Client: A methionine sits on a helix at this site, near several acidic residues. The target is a DUF1330 domain-containing protein from Gammaproteobacteria, and the binder is a nanobody, numbered sequentially rather than by an antibody scheme.

Target sequence: MTVFYVVNYDVADAELYAQYNPGLNHVTANTVAKHGGKILVATNESQTLSGRCLQMKVIIQFPSREAALAWDNDIEYRDAKLIRMAATTNIDCYIVDKLVVPS

Starting nanobody: QVQLQESGGGLVQPGGSLRLSCAASGFTISDYLMYWVRQAPEKGLEWVSTILDPGGDKYYKDSVKGRFTVSRDNAKNTLYLQMNSLKPEDAAQYYCARKNDDGKKDNYRGQGTQVTVSS

A model of the two together, with the target as the first chain:
């Protein structure tokens, strides 16, 4: 069942974050693709309508929850993820099911 | 005030060892993710090592794995980086840093300590 991996955050160490984005963007893209994922949104340009205004918003589609978790725990992604987590704060991260509309 | 003070840098020959220290004040180091970064002349900032809170899991950049060990002494509120088998490419200004988890946007980083490896 298709899911979305959502992660939003503020950048707390811009010099370190640059090593992750753009420095390791190829690692993120390759490992996402390895697990059948597609990056749908990765932006620091969004319009806040209410609530907390986080700097970075990311949405990645995966073919299943298992695929999303396998990517999140992939050894080939691990160092990039550690760099991102160290350089960011106020992190919201969750997996949600794609809405299935009965026909 | 949160403060980080690095020390223990210096001049060492290839294959030598140094232990860097990072004295922390204004917070308890075991409550926070801590990391080491380095910067060589004319290069960007480079991640070296992370130690997680509170379990203390340790992670290293591949090129230093097996040679460097990150640790902390909670009684002294001090983070360490033991650097063994040093290579010329390890020469850099080394900084310790703390992830910001208290609602502020900027991480904390010390002023650094210089490691020089002469060949």
């Amino acid at each position: 069942m298709t899911v979305f991996y959502v992660v939003n955050y503020d950048v707390a160490d811009a010099e370190l974050y640059a090593q992750y984005n753009p420095g390791l963007n190829h690692v993120t893209a390759n490992t996402v693709a390895k697990h059948g994922g597609k990056i749908l949104v990765a932006t620091n340009e969004s319009q806040t309508l209410s609530g907390r205004c986080l700097q970075m918003k990311v949405i990645i589609q995966f073919p299943s929850r298992e695929a999303a978790l396998a990517w999140d725990n992939d050894i080939e992604y691990r160092d990039a993820k550690l760099i991102r987590m160290a350089a960011t704060t106020n992190i919201d991260c969750y997996i949600v099911d794609k809405l299935v509309v009965p026909s | 005030q949160v403060q980080l003070q690095e020390s223990g840098g210096g001049l060492v020959q290839p294959g030598g060892s140094l232990r860097l220290s990072c004295a922390a004040s204004g917070f308890t180091i075991s409550d926070y993710l801590m990391y080491w970064v380095r910067q060589a002349p004319e290069k960007g900032l480079e991640w070296v090592s992370t130690i997680l809170d509170p379990g203390g899991d340790k992670y290293y950049k591949d090129s230093v794995k097996g040679r460097f060990t990150v640790s902390r002494d909670n009684a002294k509120n001090t983070l360490y980086l033991q650097m063994n088998s040093l290579k010329p490419e390890d020469a850099a200004q080394y900084y310790c840093a703390r992830k910001n988890d208290d609602g502020k946007k900027d991480n904390y980083r010390g002023q650094g300590t210089q490691v020089t490896v002469s060949s």

Consultant: Every structure and binding outcome here is computed, with nothing measured. Each round makes one replacement in the template, meaning the best design so far.

Client: We begin with N to H at position 107, in CDR3. The asparagine touches target A12 and D13, pairs backbones with A12 and hydrogen bonds to the A86 backbone. In a phrase, what is the predicted binding consequence?

Consultant: Steep decline. No reliable binding pose emerges. A rigid ring may not fit where the small amide reaches the target backbone.

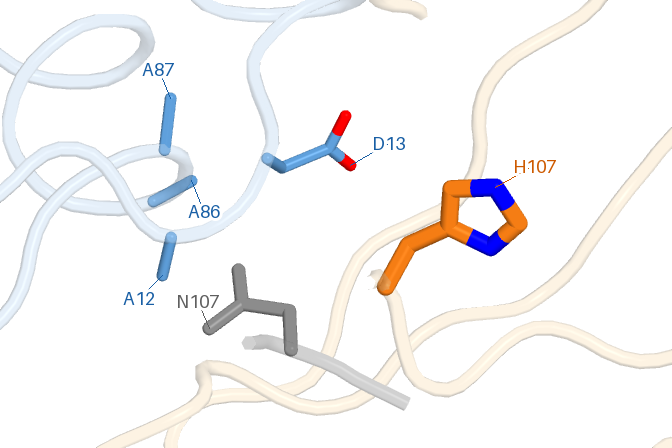
N to H at position 107, old side chain gray and new orange, with target A12, D13, A86 and A87 in blue. Throughout, dashed lines are the polar contacts of just the one model drawn; the text follows the consensus of the predictions, so the two can differ.

Client: Next is K to I at position 99. This CDR3 lysine lies against target M85 and hydrogen bonds to its backbone. Would the variant lose grip?

Consultant: Yes, its predicted grip loosens greatly, leaving its placement uncertain. Isoleucine's side chain cannot donate that bond, which probably matters.

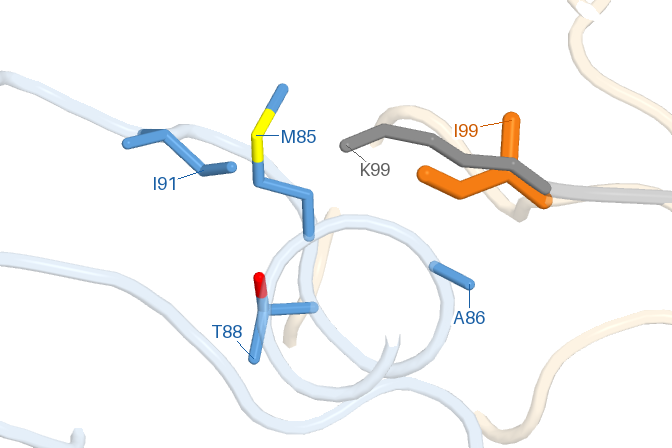
K to I at position 99, overlaid on the earlier pose, with target M85, A86, T88 and I91.

Client: Back at the asparagine beside target A12, D13 and A86, is the effect of N to Y at position 107 positive, negative or null?

Consultant: Strongly negative for predicted affinity, with no dependable pose. As with histidine, a ring seems hard to accommodate here.

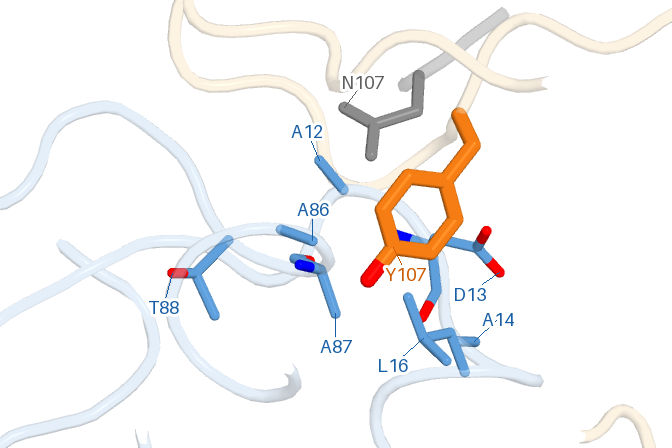
N to Y at position 107, overlaid on the earlier pose, with target residues including A12, D13 and A86.

Client: In CDR1, Y35 hydrogen bonds to target D13 and rests against L16 and A86. Can Y to V at position 35 out-bind the template?

Consultant: No, it is predicted to fall far short and has no settled pose. Valine is hydrophobic but probably too short to fill that space.

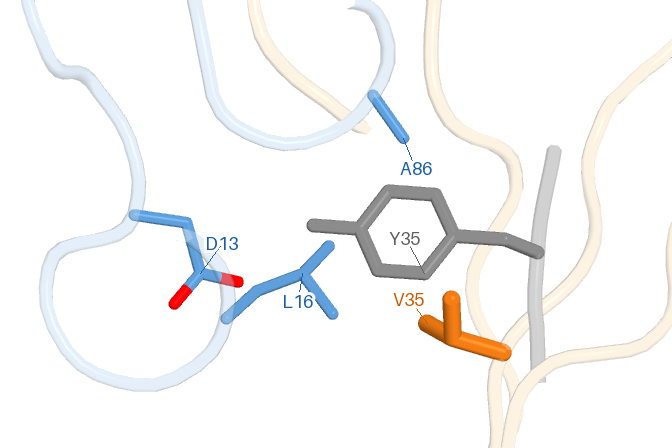
Y to V at position 35, with target D13, L16 and A86.

Client: How would you sum up Y to T at position 35, replacing the same tyrosine?

Consultant: A large predicted decline, again without a trustworthy pose. Threonine keeps a hydroxyl, but that apparently cannot make up for the ring's bulk and reach.

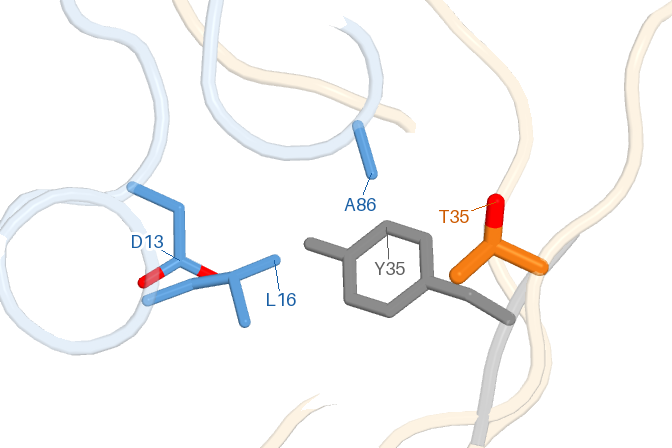
Y to T at position 35, with target D13, L16 and A86.

Client: D101 in CDR3 only grazes target T89. Would D to H at position 101 loosen the grip?

Consultant: Yes, the modelled grip loosens. Histidine merely brushes target T89 and N90, so the contacts do not explain the loss.

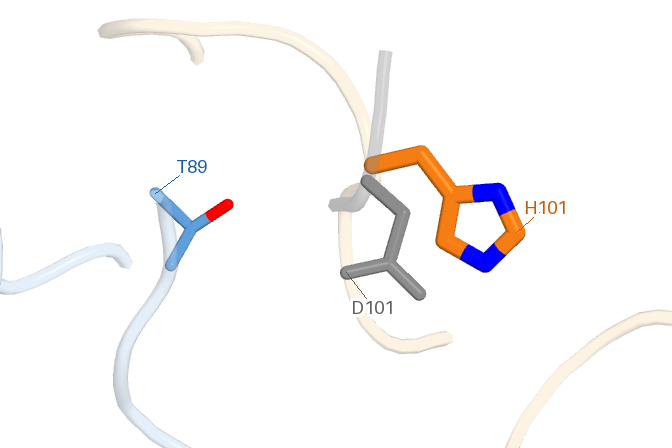
D to H at position 101, with target T89.

Client: What about N to R at position 107, replacing the asparagine that meets target A12, D13 and A86? Which way does affinity move?

Consultant: The predicted effect is positive, and this becomes the template. Arginine lies against target D13 and forms a salt bridge with E15, giving up the bonds to A12 and A86. Binder N100, G103 and K105 gain contacts with target A12, N90 and Q55 respectively, while binder L33 eases off A86. A flexible, positive side chain likely suits this acidic patch in a way the rings cannot.

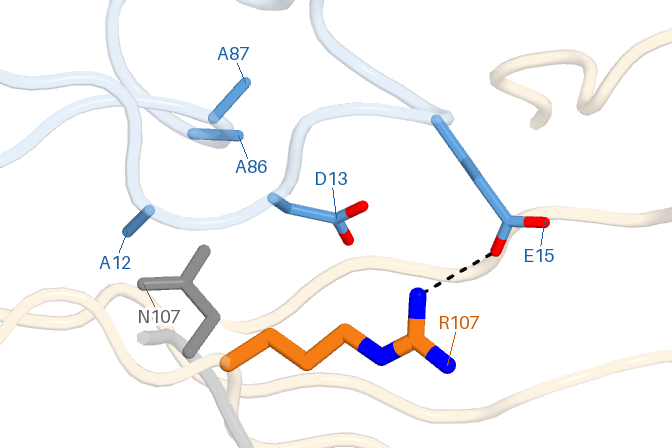
N to R at position 107, with target A12, D13, E15, A86 and A87.

Client: Binder Y35 now rests on target L16 and A86. Can Y to H at position 35 beat the new template?

Consultant: No, predicted binding falls far short, with no convincing pose. A smaller, more polar ring seems a poor partner for these nonpolar residues.

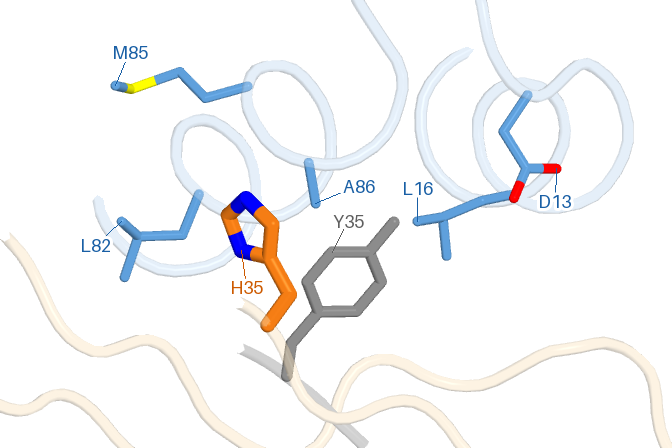
Y to H at position 35, with target D13, L16, L82, M85 and A86.

Client: Y59 in CDR2 leans on target R78 and L82. What is predicted for Y to E at position 59?

Consultant: Decline. Glutamate keeps both contacts and adds a salt bridge with R78. That charge pair may be worth less than an aromatic face covering the leucine and the arginine's stalk.

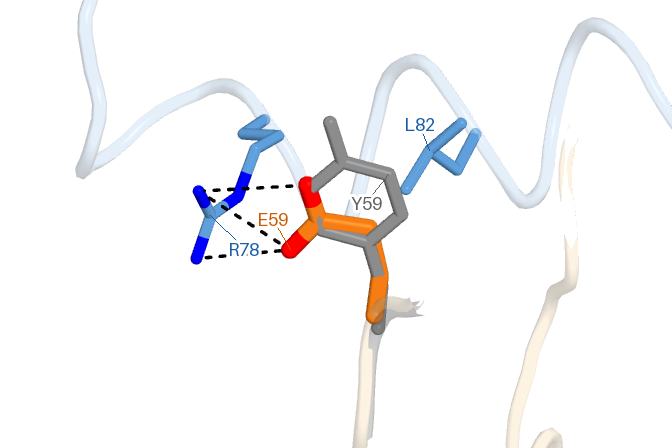
Y to E at position 59, with target R78 and L82.

Client: D102 in CDR3 hardly reaches target T89. Would D to E at position 102 cost any grip?

Consultant: Yes, a looser hold is expected. Glutamate hydrogen bonds to the target N90 backbone, but binder N100 loses its backbone bond to T89, and binder K105 trades target Q55 for A12. The new bond may come at the price of shifting the loop.

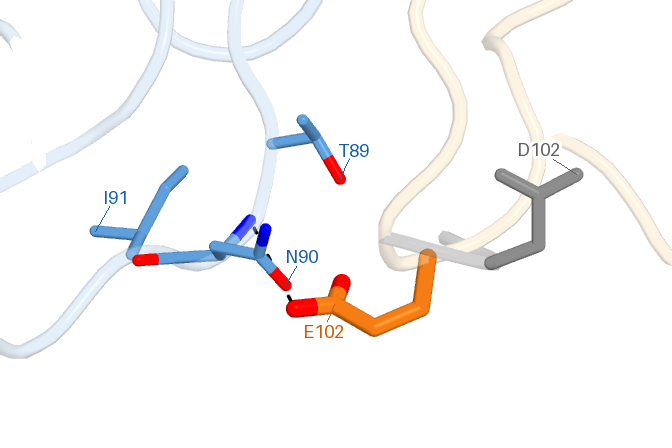
D to E at position 102, with target T89, N90 and I91.

Client: Is D to G at position 101, removing the other aspartate that skims target T89, positive, negative or null?

Consultant: Negative, by prediction. Glycine's backbone bonds to T89, but binder N100 and G103 lose their backbone bonds to it, and K105 leaves target Q55. Extra flexibility may let the loop rearrange.

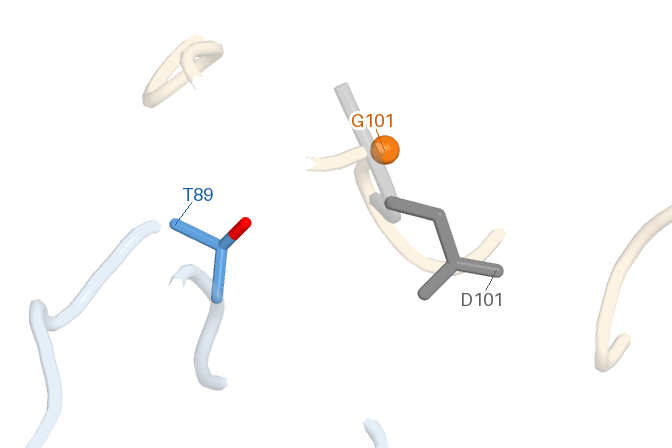
D to G at position 101, with target T89.

Client: D106 in CDR3 has only marginal contact with target A12. Can D to Q at position 106 out-bind the template?

Consultant: Yes, it is predicted to, and it is carried forward with R107. Glutamine is just as marginal against A12, so contacts offer no explanation. Shedding a negative charge near an acidic surface might help.

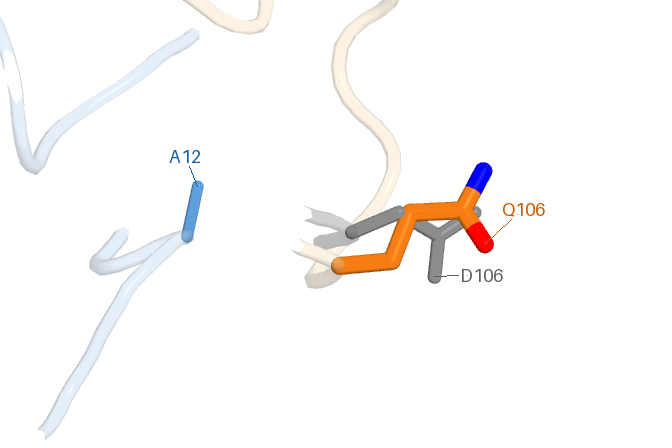
D to Q at position 106, with target A12.

Client: Give me a verdict on the prediction on D to T at position 102, where aspartate still grazes target T89.

Consultant: Decline. Threonine grazes it too, but binder N100 loses a hydrogen bond to T89. The aspartate may support the loop's shape indirectly.

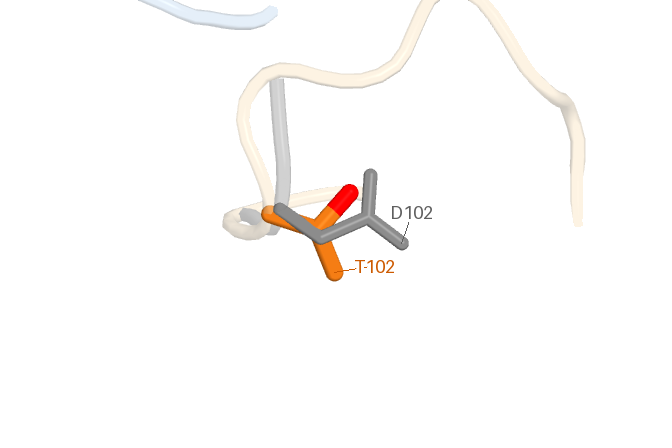
D to T at position 102, with no target residue near enough to be drawn.

Client: With Q106 in the template, would D to E at position 102, at that same light T89 contact, lose grip?

Consultant: Yes, the computed grip loosens sharply. Glutamate again bonds to the target N90 backbone, and binder K99 and K105 gain contact with A86 and A12 respectively. But binder N100 loses its packing and backbone bond with T89, and G103 its bond to N90. The existing network appears more valuable.

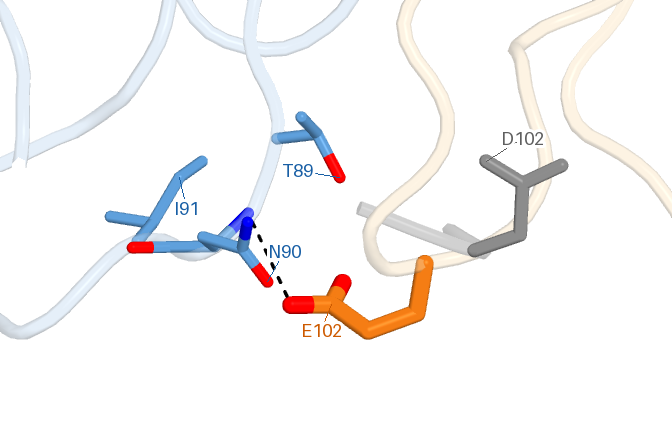
D to E at position 102 in the Q106 template, with target T89, N90 and I91.

Client: Binder N100 touches target A12 and T89, bonding to T89 through both backbone and side chain. What is the effect of N to A at position 100?

Consultant: Negative for modelled affinity. Alanine scarcely reaches either residue. Binder D101 picks up a backbone bond to T89 and L33 regains target A86, while K105 loses Q55. The amide probably helps fasten the loop.

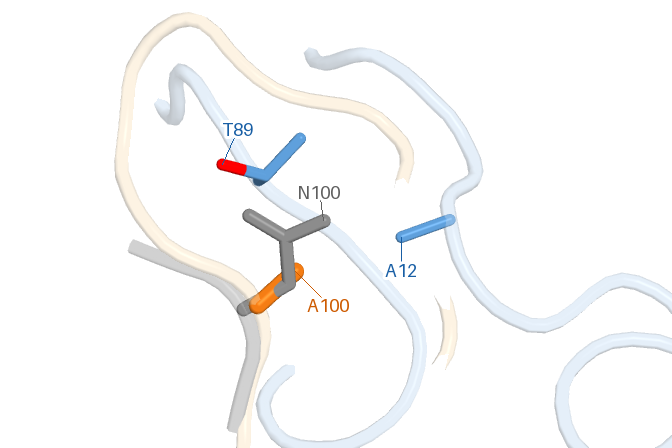
N to A at position 100, with target A12 and T89.

Client: L33 in CDR1 only just reaches target A86. Can L to W at position 33 bind better than the template?

Consultant: Yes, in the prediction it can, and W33 joins the template. Tryptophan settles against target L82 and M85, and binder K99 gains contact with A86. The broad ring likely covers hydrophobic helix surface beyond leucine's reach.

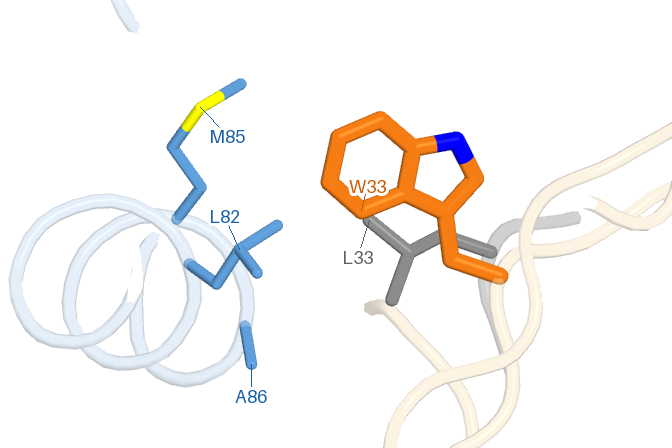
L to W at position 33, with target L82, M85 and A86.

Client: The backbone of G103 in CDR3 hydrogen bonds to target T89 and N90. Briefly, what follows from G to L at position 103?

Consultant: A severe predicted decline. Leucine contacts target D10, A12 and T89, but glycine's bonds vanish. Binder W33, Y35 and N100 gain contacts with target A86, D13 and A12 respectively, yet L45 slips off L16, K99 stops packing against M85, and N100 loses its backbone bond to T89. Glycine probably permits a close turn that leucine disrupts.

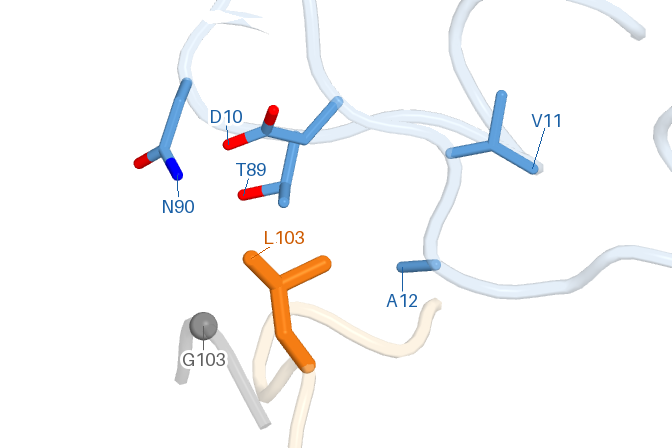
G to L at position 103, the old binder overlaid on the new pose, with target D10, V11, A12, T89 and N90.

Client: In this template, Y35 sits against target A86. Would Y to F at position 35 weaken the grip?

Consultant: No, the predicted grip stays about the same, and the template keeps tyrosine. Phenylalanine contacts target L16 and A86. Alongside valine, threonine and histidine, this suggests that the large nonpolar ring matters and the hydroxyl is dispensable.

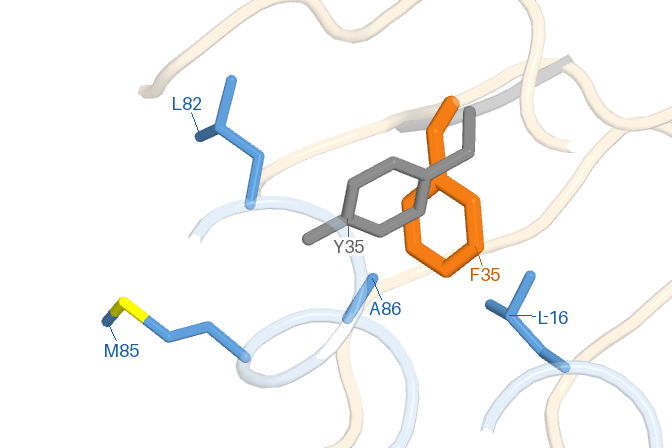
Y to F at position 35, with target L16, L82, M85 and A86.

Client: Binder R107 now pairs backbones with target A12, touches D13 and forms a salt bridge with E15. Is R to N at position 107 positive, negative or null?

Consultant: Strongly negative in the prediction. Asparagine recovers its original contacts and binder Y35 bonds to target D13 again, but this position's E15 bridge goes. Binder N100 also loses packing with A12 and T89 and a bond to T89. Arginine seems to support the loop as well as match the charge.

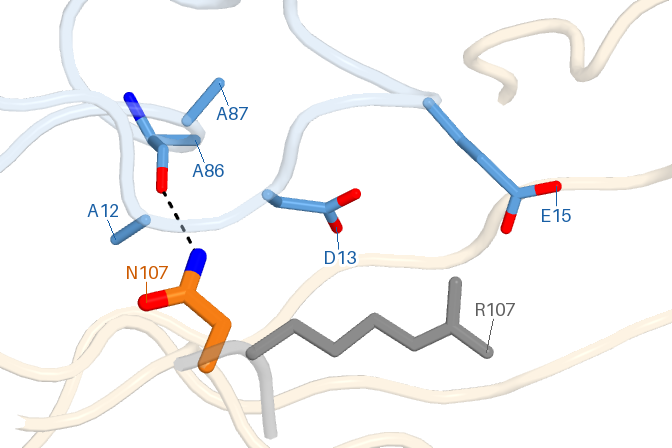
R to N at position 107, with target A12, D13, E15, A86 and A87.

Client: Which design comes out best overall?

Consultant: The one combining L to W at position 33, D to Q at position 106 and N to R at position 107. It is predicted to bind far better than the start, with moderate confidence in its modelled interface.

Final nanobody: QVQLQESGGGLVQPGGSLRLSCAASGFTISDYWMYWVRQAPEKGLEWVSTILDPGGDKYYKDSVKGRFTVSRDNAKNTLYLQMNSLKPEDAAQYYCARKNDDGKKQRYRGQGTQVTVSS

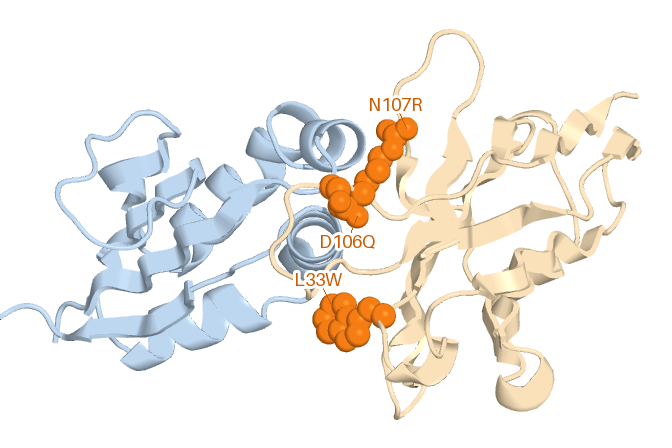
The whole final complex, target pale blue and binder pale orange, with the changed side chains W33, Q106 and R107 as orange spheres.

Client: So what does this target want from a binder?

Consultant: Against its helices, the predictions favor aromatic side chains: tryptophan at 33 on target L82 and M85, tyrosine or phenylalanine at 35 by A86, and tyrosine at 59 on R78 and L82. Framework V37, L45, W47 and R109 also make contact, though no round tests them.

In CDR3, they favor arginine at 107 facing target D13 and E15, lysine at 99 reaching the M85 and T88 backbone, and glutamine over aspartate at 106. Asparagine at 100 and glycine at 103 hold the target's T89 and N90 loop.

They disfavor rings at 107, small or polar replacements for the ring at 35, bulk at 103, and every tried replacement of the aspartates at 101 and 102. Be wary of adding a hydrogen bond or salt bridge that sacrifices an aromatic face or disturbs the loop's existing bonds.